Scientist: How does a binder grip helices that mix oily side chains with charged and polar ones? Our target is the EIIA component of the N,N'-diacetylchitobiose-specific PTS system from Pseudomonadota.

Target sequence: MFDLDKIVDDVQPTDELEDVVMGLIINAGQARSLAYKALKHAKTGDFAQAEELMAQSRKALNEAHLVQTQLIEADQGEGKTRVTLVLVHAQDHLMNAMLARELISELIELHQKIS

Starting 80-residue minibinder: DRYKEKFLRFIKEVSGVPISEAILDFYALAYDLFVEKEKPKGYSDKTISFEFAFTLSDNGLPAVDDAEEGLKKFREILAQ

Structure prediction before any mutation:
């Protein structure tokens, strides 16, 4: 059950932001890595494994998106969330992972059609 | 190193599946190797922990399923 009042009240300024940033970096990297593994399997015709790895990749991106939504909610469009260089760079990794997964999905579909 | 312990705890949680002891040992060793390279440059432990995470992310290492292959790749990255 989701409790907005507890989430806002329980947010810690420094330690929780560090954990948030670390989570973004690792989830983005995991999503990208899993997508590339899926493509390797698709290249050898193992489309069942490719599909499973892409699902795991999507799960990692969903976790990162949930965190991003929580940051937006805490900021309320008013700049209440401290923007650090590490947070900005973590967002870069997340955006790259999202694009990479989308492109790899198309490459897997192509391999299915030409196999 | 409290950042190392936080990282290892977090990698277990993010994986969502029990991570093998061999793969966990890989992450622990990779962390130590990264610290050995970066600490003499004068960076704080916090900075090093984030740079380690970024290095893993850039090089496809959070989704390691073969500890020996992961370590080989990580040593190549450090040699750059």
């Amino acid at each position: 059950m989701f409790d907005l009042d507890k989430i806002v009240d329980d947010v810690q300024p420094t330690d929780e932001l560090e954990d948030v940033v670390m989570g973004l970096i690792i989830n983005a990297g995991q999503a990208r890595s899993l997508a590339y593994k899926a493509l390797k399997h698709a290249k050898t015709g193992d489309f069942a494994q490719a599909e499973e790895l892409m699902a795991q990749s999507r799960k990692a991106l969903n976790e990162a998106h949930l965190v991003q939504t929580q940051l937006i909610e805490a900021d309320q469009g008013e700049g209440k969330t401290r923007v650090t260089l590490v947070l900005v760079h973590a967002q870069d990794h997340l955006m790259n992972a999202m694009l990479a997964r989308e492109l790899i999905s198309e490459l897997i579909e192509l391999h299915q059609k030409i196999s | 190193d409290r950042y190392k312990e936080k990282f290892l705890r977090f990698i277990k949680e993010v994986s969502g599946v029990p991570i093998s002891e061999a793969i966990l040992d890989f992450y622990a060793l990779a962390y130590d190797l990264f610290v050995e390279k970066e600490k003499p440059k004068g960076y704080s432990d916090k900075t090093i922990s984030f740079e380690f995470a970024f290095t893993l992310s850039d090089n496809g290492l959070p989704a390691v399923d073969d500890a020996e292959e992961g370590l080989k790749k990580f040593r190549e990255i450090l040699a750059q």

Colleague: It has to cover the nonpolar surface while leaving polar groups a partner or access to water. All structures and binding outcomes here are computational estimates, not measurements. Each trial makes one replacement in the baseline, the best binder so far.

Scientist: Does F10→Y compromise binding relative to the starting design?

Colleague: No, it is predicted to match it. In binder helix 1, F10 rests against target M22. Tyrosine keeps that contact, reaches target I26 and hydrogen-bonds to target D19. The additions bring no clear advantage, so F10 stays.

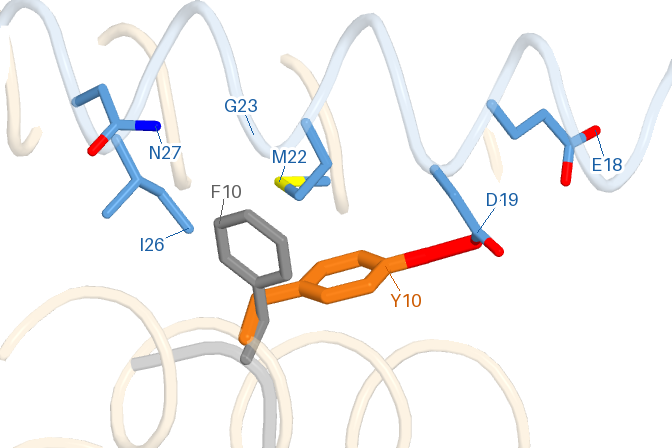
F10→Y near target D19, M22 and I26, with the old side chain gray, the new one orange and target residues blue. In every panel, a dashed line is a polar contact in that particular model; the text follows the consensus of the predictions, so the two can differ.

Scientist: Tell me whether A63→G affects binding.

Colleague: It seems to: predicted binding weakens greatly. Binder loop residue A63 nestles against target S33 and L34, and its backbone hydrogen-bonds to target K37. The glycine variant has no reliable pose, but losing the methyl group may cost packing and loosen the loop.

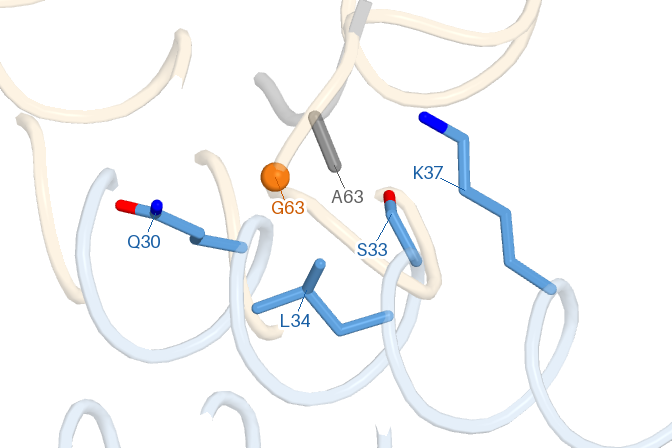
A63→G laid onto the earlier pose, near target S33, L34 and K37.

Scientist: Does A53→L confer improved recognition of the target?

Colleague: No, modelled recognition is essentially unaffected. In binder helix 3, A53 already meets target M22 and I25. Leucine extends to target I26 too, so there appears to be room for bulk but little reward.

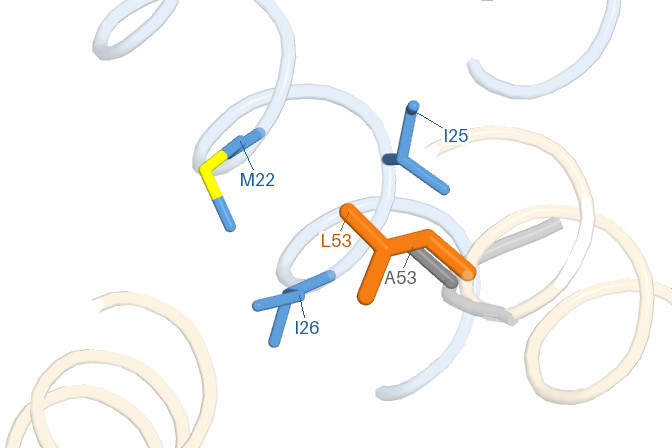
A53→L beside target M22, I25 and I26.

Scientist: Does F10→K compromise binding relative to the baseline?

Colleague: No, it's a predicted improvement, and K10 joins the baseline. Where phenylalanine meets only target M22, lysine lies along target D19, M22, G23 and I26. Its hydrocarbon stem may suit the nonpolar patch while its charge complements the nearby acid. Binder F7 also gains contact with target M22, and binder I11 with target I26.

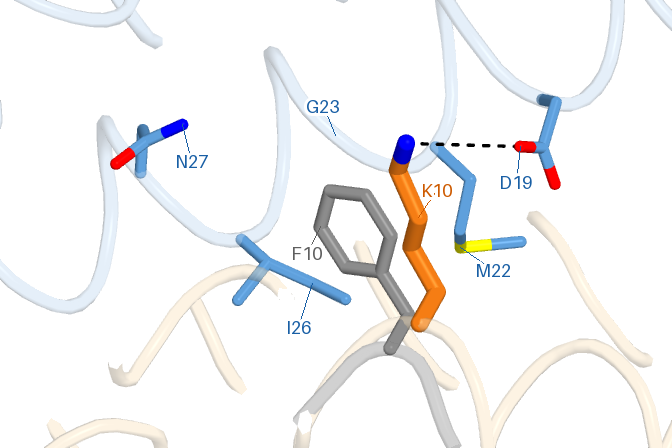
F10→K beside target D19, M22, G23 and I26.

Scientist: Tell me whether R2→A affects binding.

Colleague: It doesn't appear to in the predictions. Binder loop residue R2 forms a salt bridge with target D15, whereas alanine has no lasting contact. That bridge may be worth little because water competes for both charges.

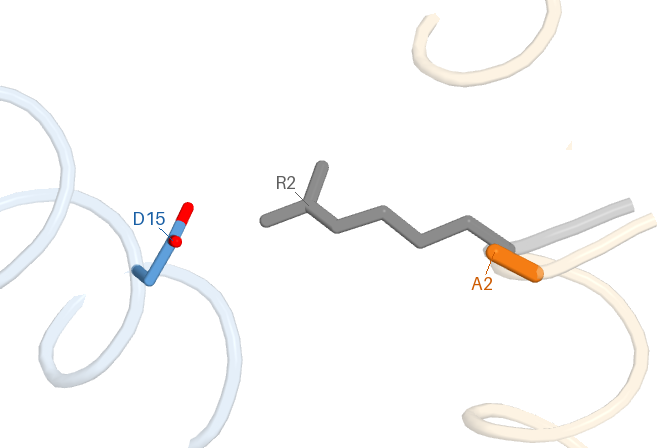
R2→A near target D15.

Scientist: Does F54→I improve recognition?

Colleague: No, predicted recognition worsens sharply. From binder helix 3, F54 presses against target I25, V86, H89, A90 and H93. Isoleucine retains only I25 and H89 of these, suggesting that a shorter, branched side chain cannot span the patch.

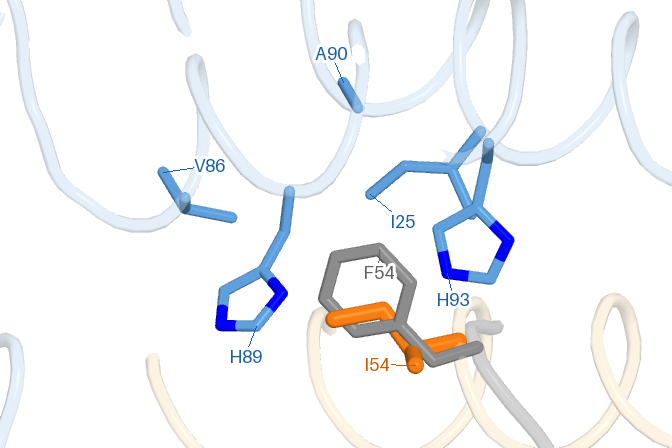
F54→I among target I25, V86, H89, A90 and H93.

Scientist: Does F54→L compromise binding?

Colleague: Yes, predicted binding weakens, though less severely than with isoleucine. Leucine keeps target I25, H89 and H93 but loses V86 and A90. It probably fits the helix and the patch better than isoleucine, yet lacks the ring's broad surface.

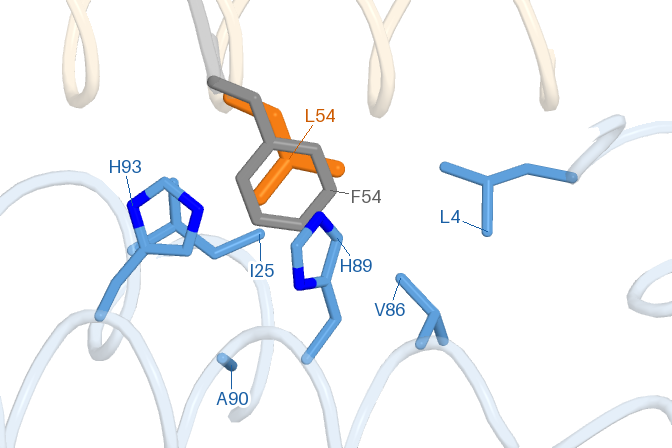
F54→L among target I25, V86, H89, A90 and H93.

Scientist: Tell me whether R2→H changes how the binder holds the target.

Colleague: It doesn't appear to; computed binding is about level. Histidine gives up arginine's bridge to target D15 and finds no stable partner, again suggesting that the pairing is dispensable.

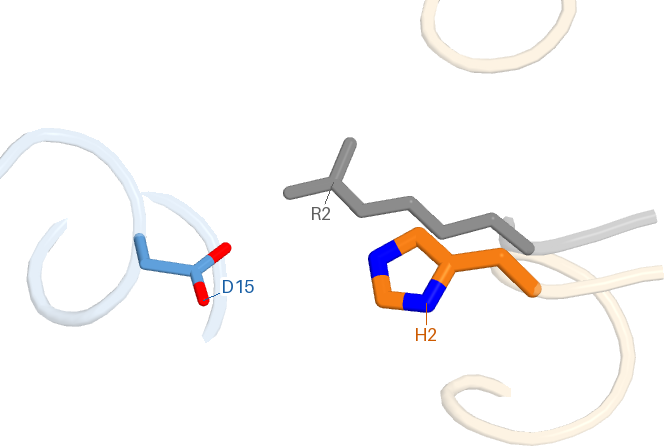
R2→H near target D15.

Scientist: Does F54→P confer better recognition?

Colleague: No, modelled recognition is far worse. Of the ring's target partners, proline keeps only I25 and H93. The pose shifts, and binder K10 and I11 lose contacts. Proline lacks a backbone amide hydrogen and may distort helix 3; new salt bridges elsewhere do not compensate.

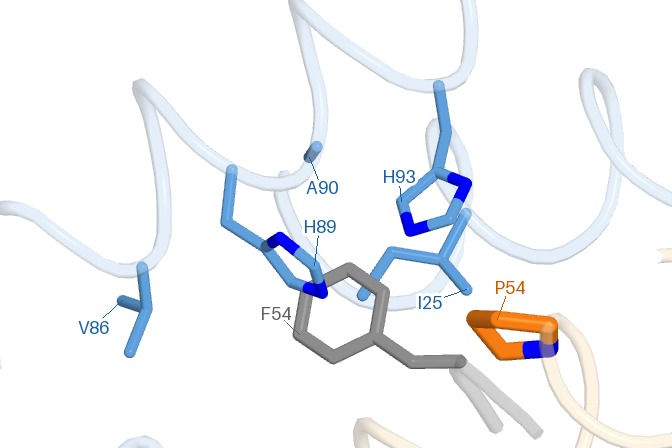
F54→P with target I25, V86, H89, A90 and H93.

Scientist: Does Y3→A compromise binding relative to the baseline?

Colleague: No, it is expected to match it. Y3, in binder helix 1, only grazes target E18, and alanine makes no persistent contact. This ring apparently contributes little to the interface.

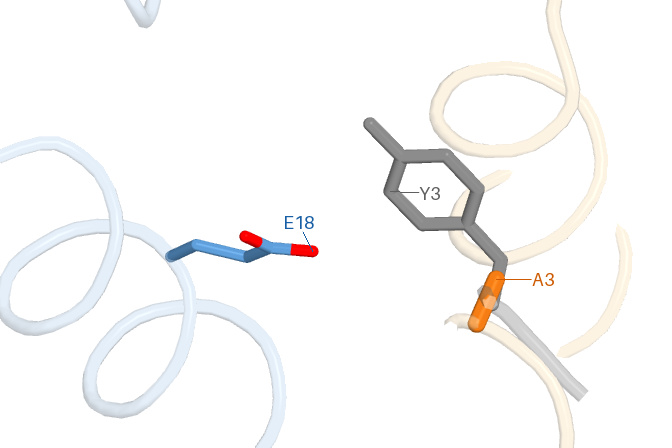
Y3→A near target E18.

Scientist: Tell me whether I11→D affects binding.

Colleague: It seems to: predicted binding falls steeply. In binder helix 1, I11 leans on target I26. Aspartate loses that contact, and neighbouring binder K10 stops packing against target D19 and M22. A carboxylate is costly to strip of water, so it probably suits this oily surface poorly.

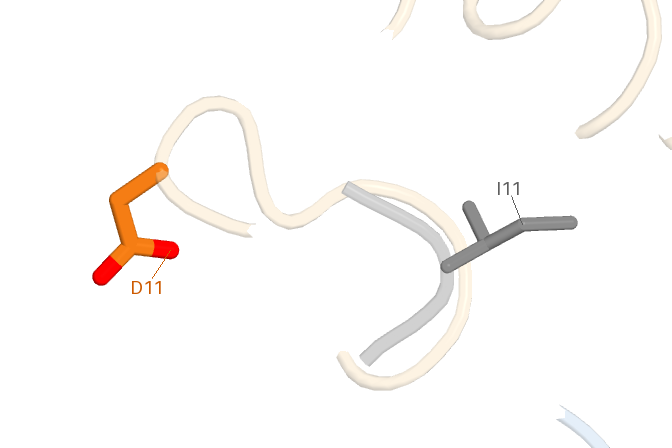
I11→D, with the old binder laid onto the new pose and no target residue close enough to draw.

Scientist: Does P62→F confer improved recognition?

Colleague: Yes, predicted recognition improves, and F62 is carried forward. In this binder loop, proline covers target G29 and Q30. Phenylalanine keeps both, reaches target I26 and adds a backbone hydrogen bond to target S33. The target's glycine probably leaves room for a ring, and removing proline may free the backbone to bond.

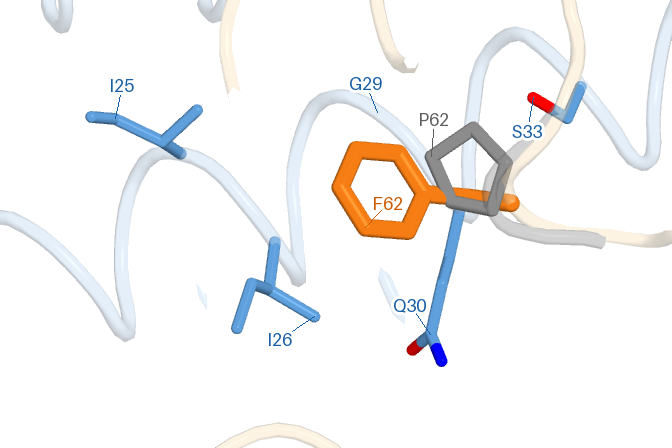
P62→F near target I26, G29, Q30 and S33, with the old binder laid onto the new pose.

Scientist: Does R9→N compromise binding relative to this baseline?

Colleague: No, the predictions put them about level. R9, in binder helix 1, merely brushes target D19, so little seems to be sacrificed when asparagine makes no regular contact.

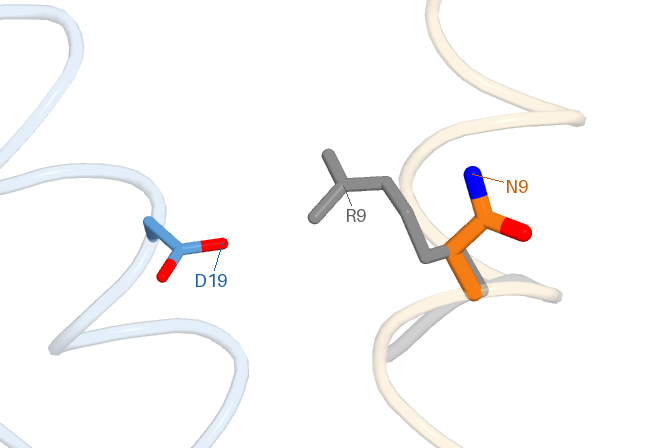
R9→N near target D19.

Scientist: Tell me whether F54→H affects binding.

Colleague: It seems to: computed binding is much weaker. Histidine touches target H89 and H93 and hydrogen-bonds to the latter, but loses target I25, V86 and A90. A smaller, polar ring apparently cannot replace that nonpolar packing, even with an added bond.

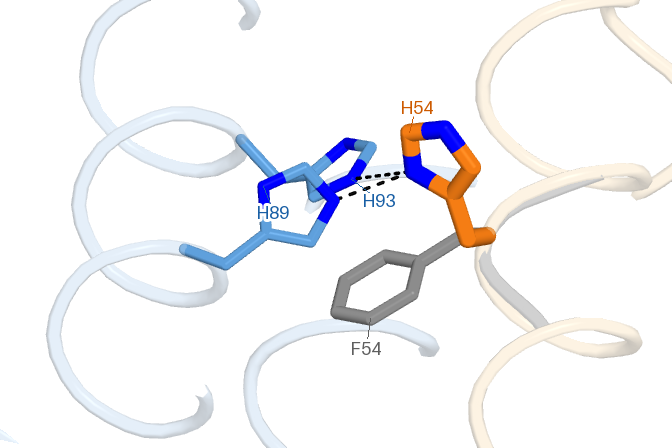
F54→H beside target H89 and H93, with the old binder laid onto the new pose.

Scientist: Does E21→V improve recognition?

Colleague: No, predicted recognition is about the same. At this position in binder helix 2, neither residue consistently touches the target. Binder K10 gains packing and a salt bridge with target D19, but without evident benefit, so the binder keeps E21.

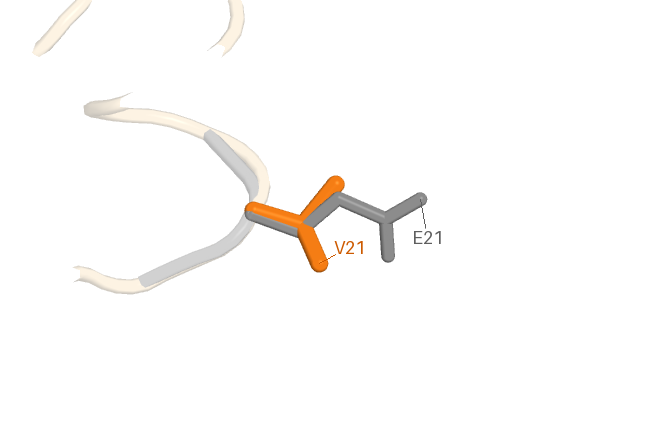
E21→V, with the old binder laid onto the new pose and no target residue close enough to draw.

Scientist: Does G16→V compromise binding?

Colleague: No, it's a predicted improvement, and V16 enters the baseline. The glycine in this binder loop has no settled contact. Valine sits against target K59 and A60, and its backbone hydrogen-bonds to target Q30. Binder V14 also gains a backbone bond to target N27, and binder V17 meets target L34. Valine may both add surface and steady the loop.

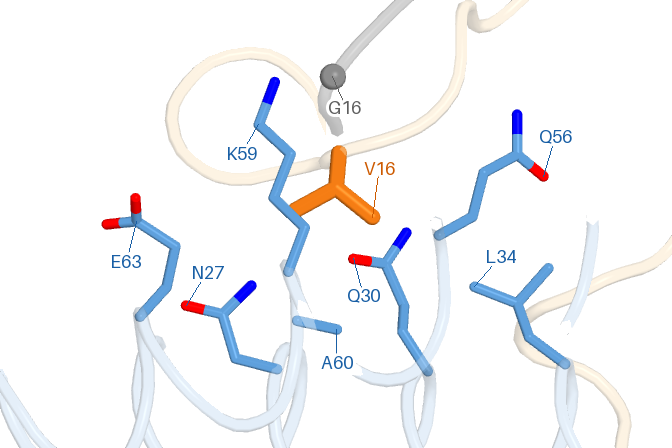
G16→V near target N27, Q30, L34, K59 and A60.

Scientist: Tell me whether F62→Y affects binding.

Colleague: It doesn't appear to in the model, so F62 stays. Tyrosine preserves the packing against target I26, G29 and Q30 and the backbone bond to target S33. Its hydroxyl seems tolerated but finds no new target partner.

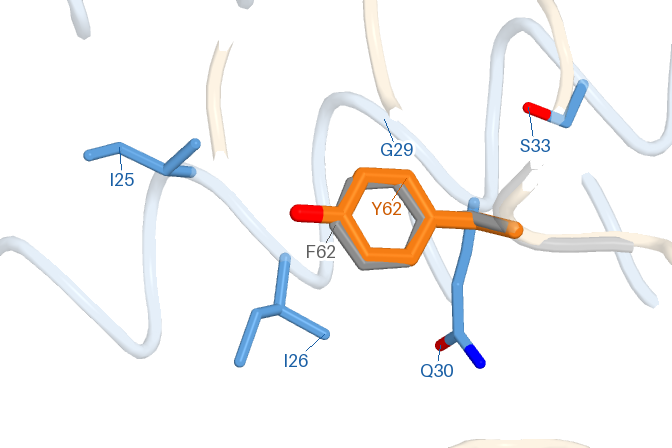
F62→Y beside target I26, G29, Q30 and S33.

Scientist: Which design ranks best overall?

Colleague: The one combining F10→K, P62→F and G16→V, which is predicted to bind far better than the start.

Its sequence: DRYKEKFLRKIKEVSVVPISEAILDFYALAYDLFVEKEKPKGYSDKTISFEFAFTLSDNGLFAVDDAEEGLKKFREILAQ

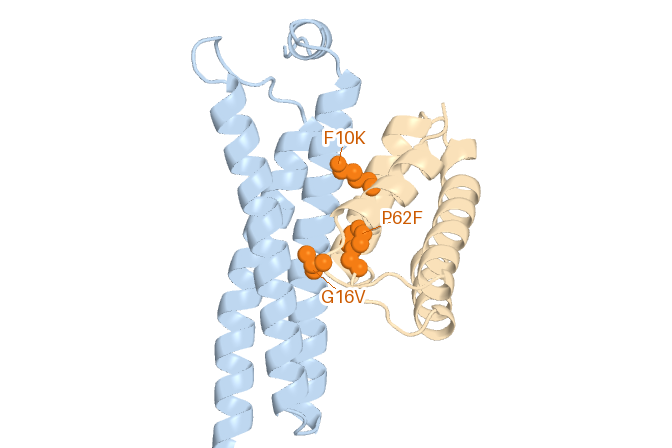
The final complex, with the target pale blue, the binder pale orange and the changed side chains K10, V16 and F62 as orange spheres.

Scientist: So what does this target want from a binder?

Colleague: The predictions favor broad nonpolar coverage with polar partners around it. Binder F54 spans target I25, V86, H89, A90 and H93, and none of the replacements tried there matches it. Binder F7, I11, F50 and A53 together cover target M22, I25 and I26, although F7 and F50 are not tested individually. Beside target D19, lysine serves binder position 10 better than either aromatic residue.

In the binder's loops, the predictions favor valine at 16, phenylalanine or tyrosine at 62 and alanine at 63, each combining packing with a backbone hydrogen bond. They argue against smaller, polar or helix-breaking residues at binder position 54, aspartate at 11 and glycine at 63. The replacements tried at binder positions 2, 3, 9 and 21 matter little, and extra contacts alone, as with leucine at 53, do not guarantee better predicted binding.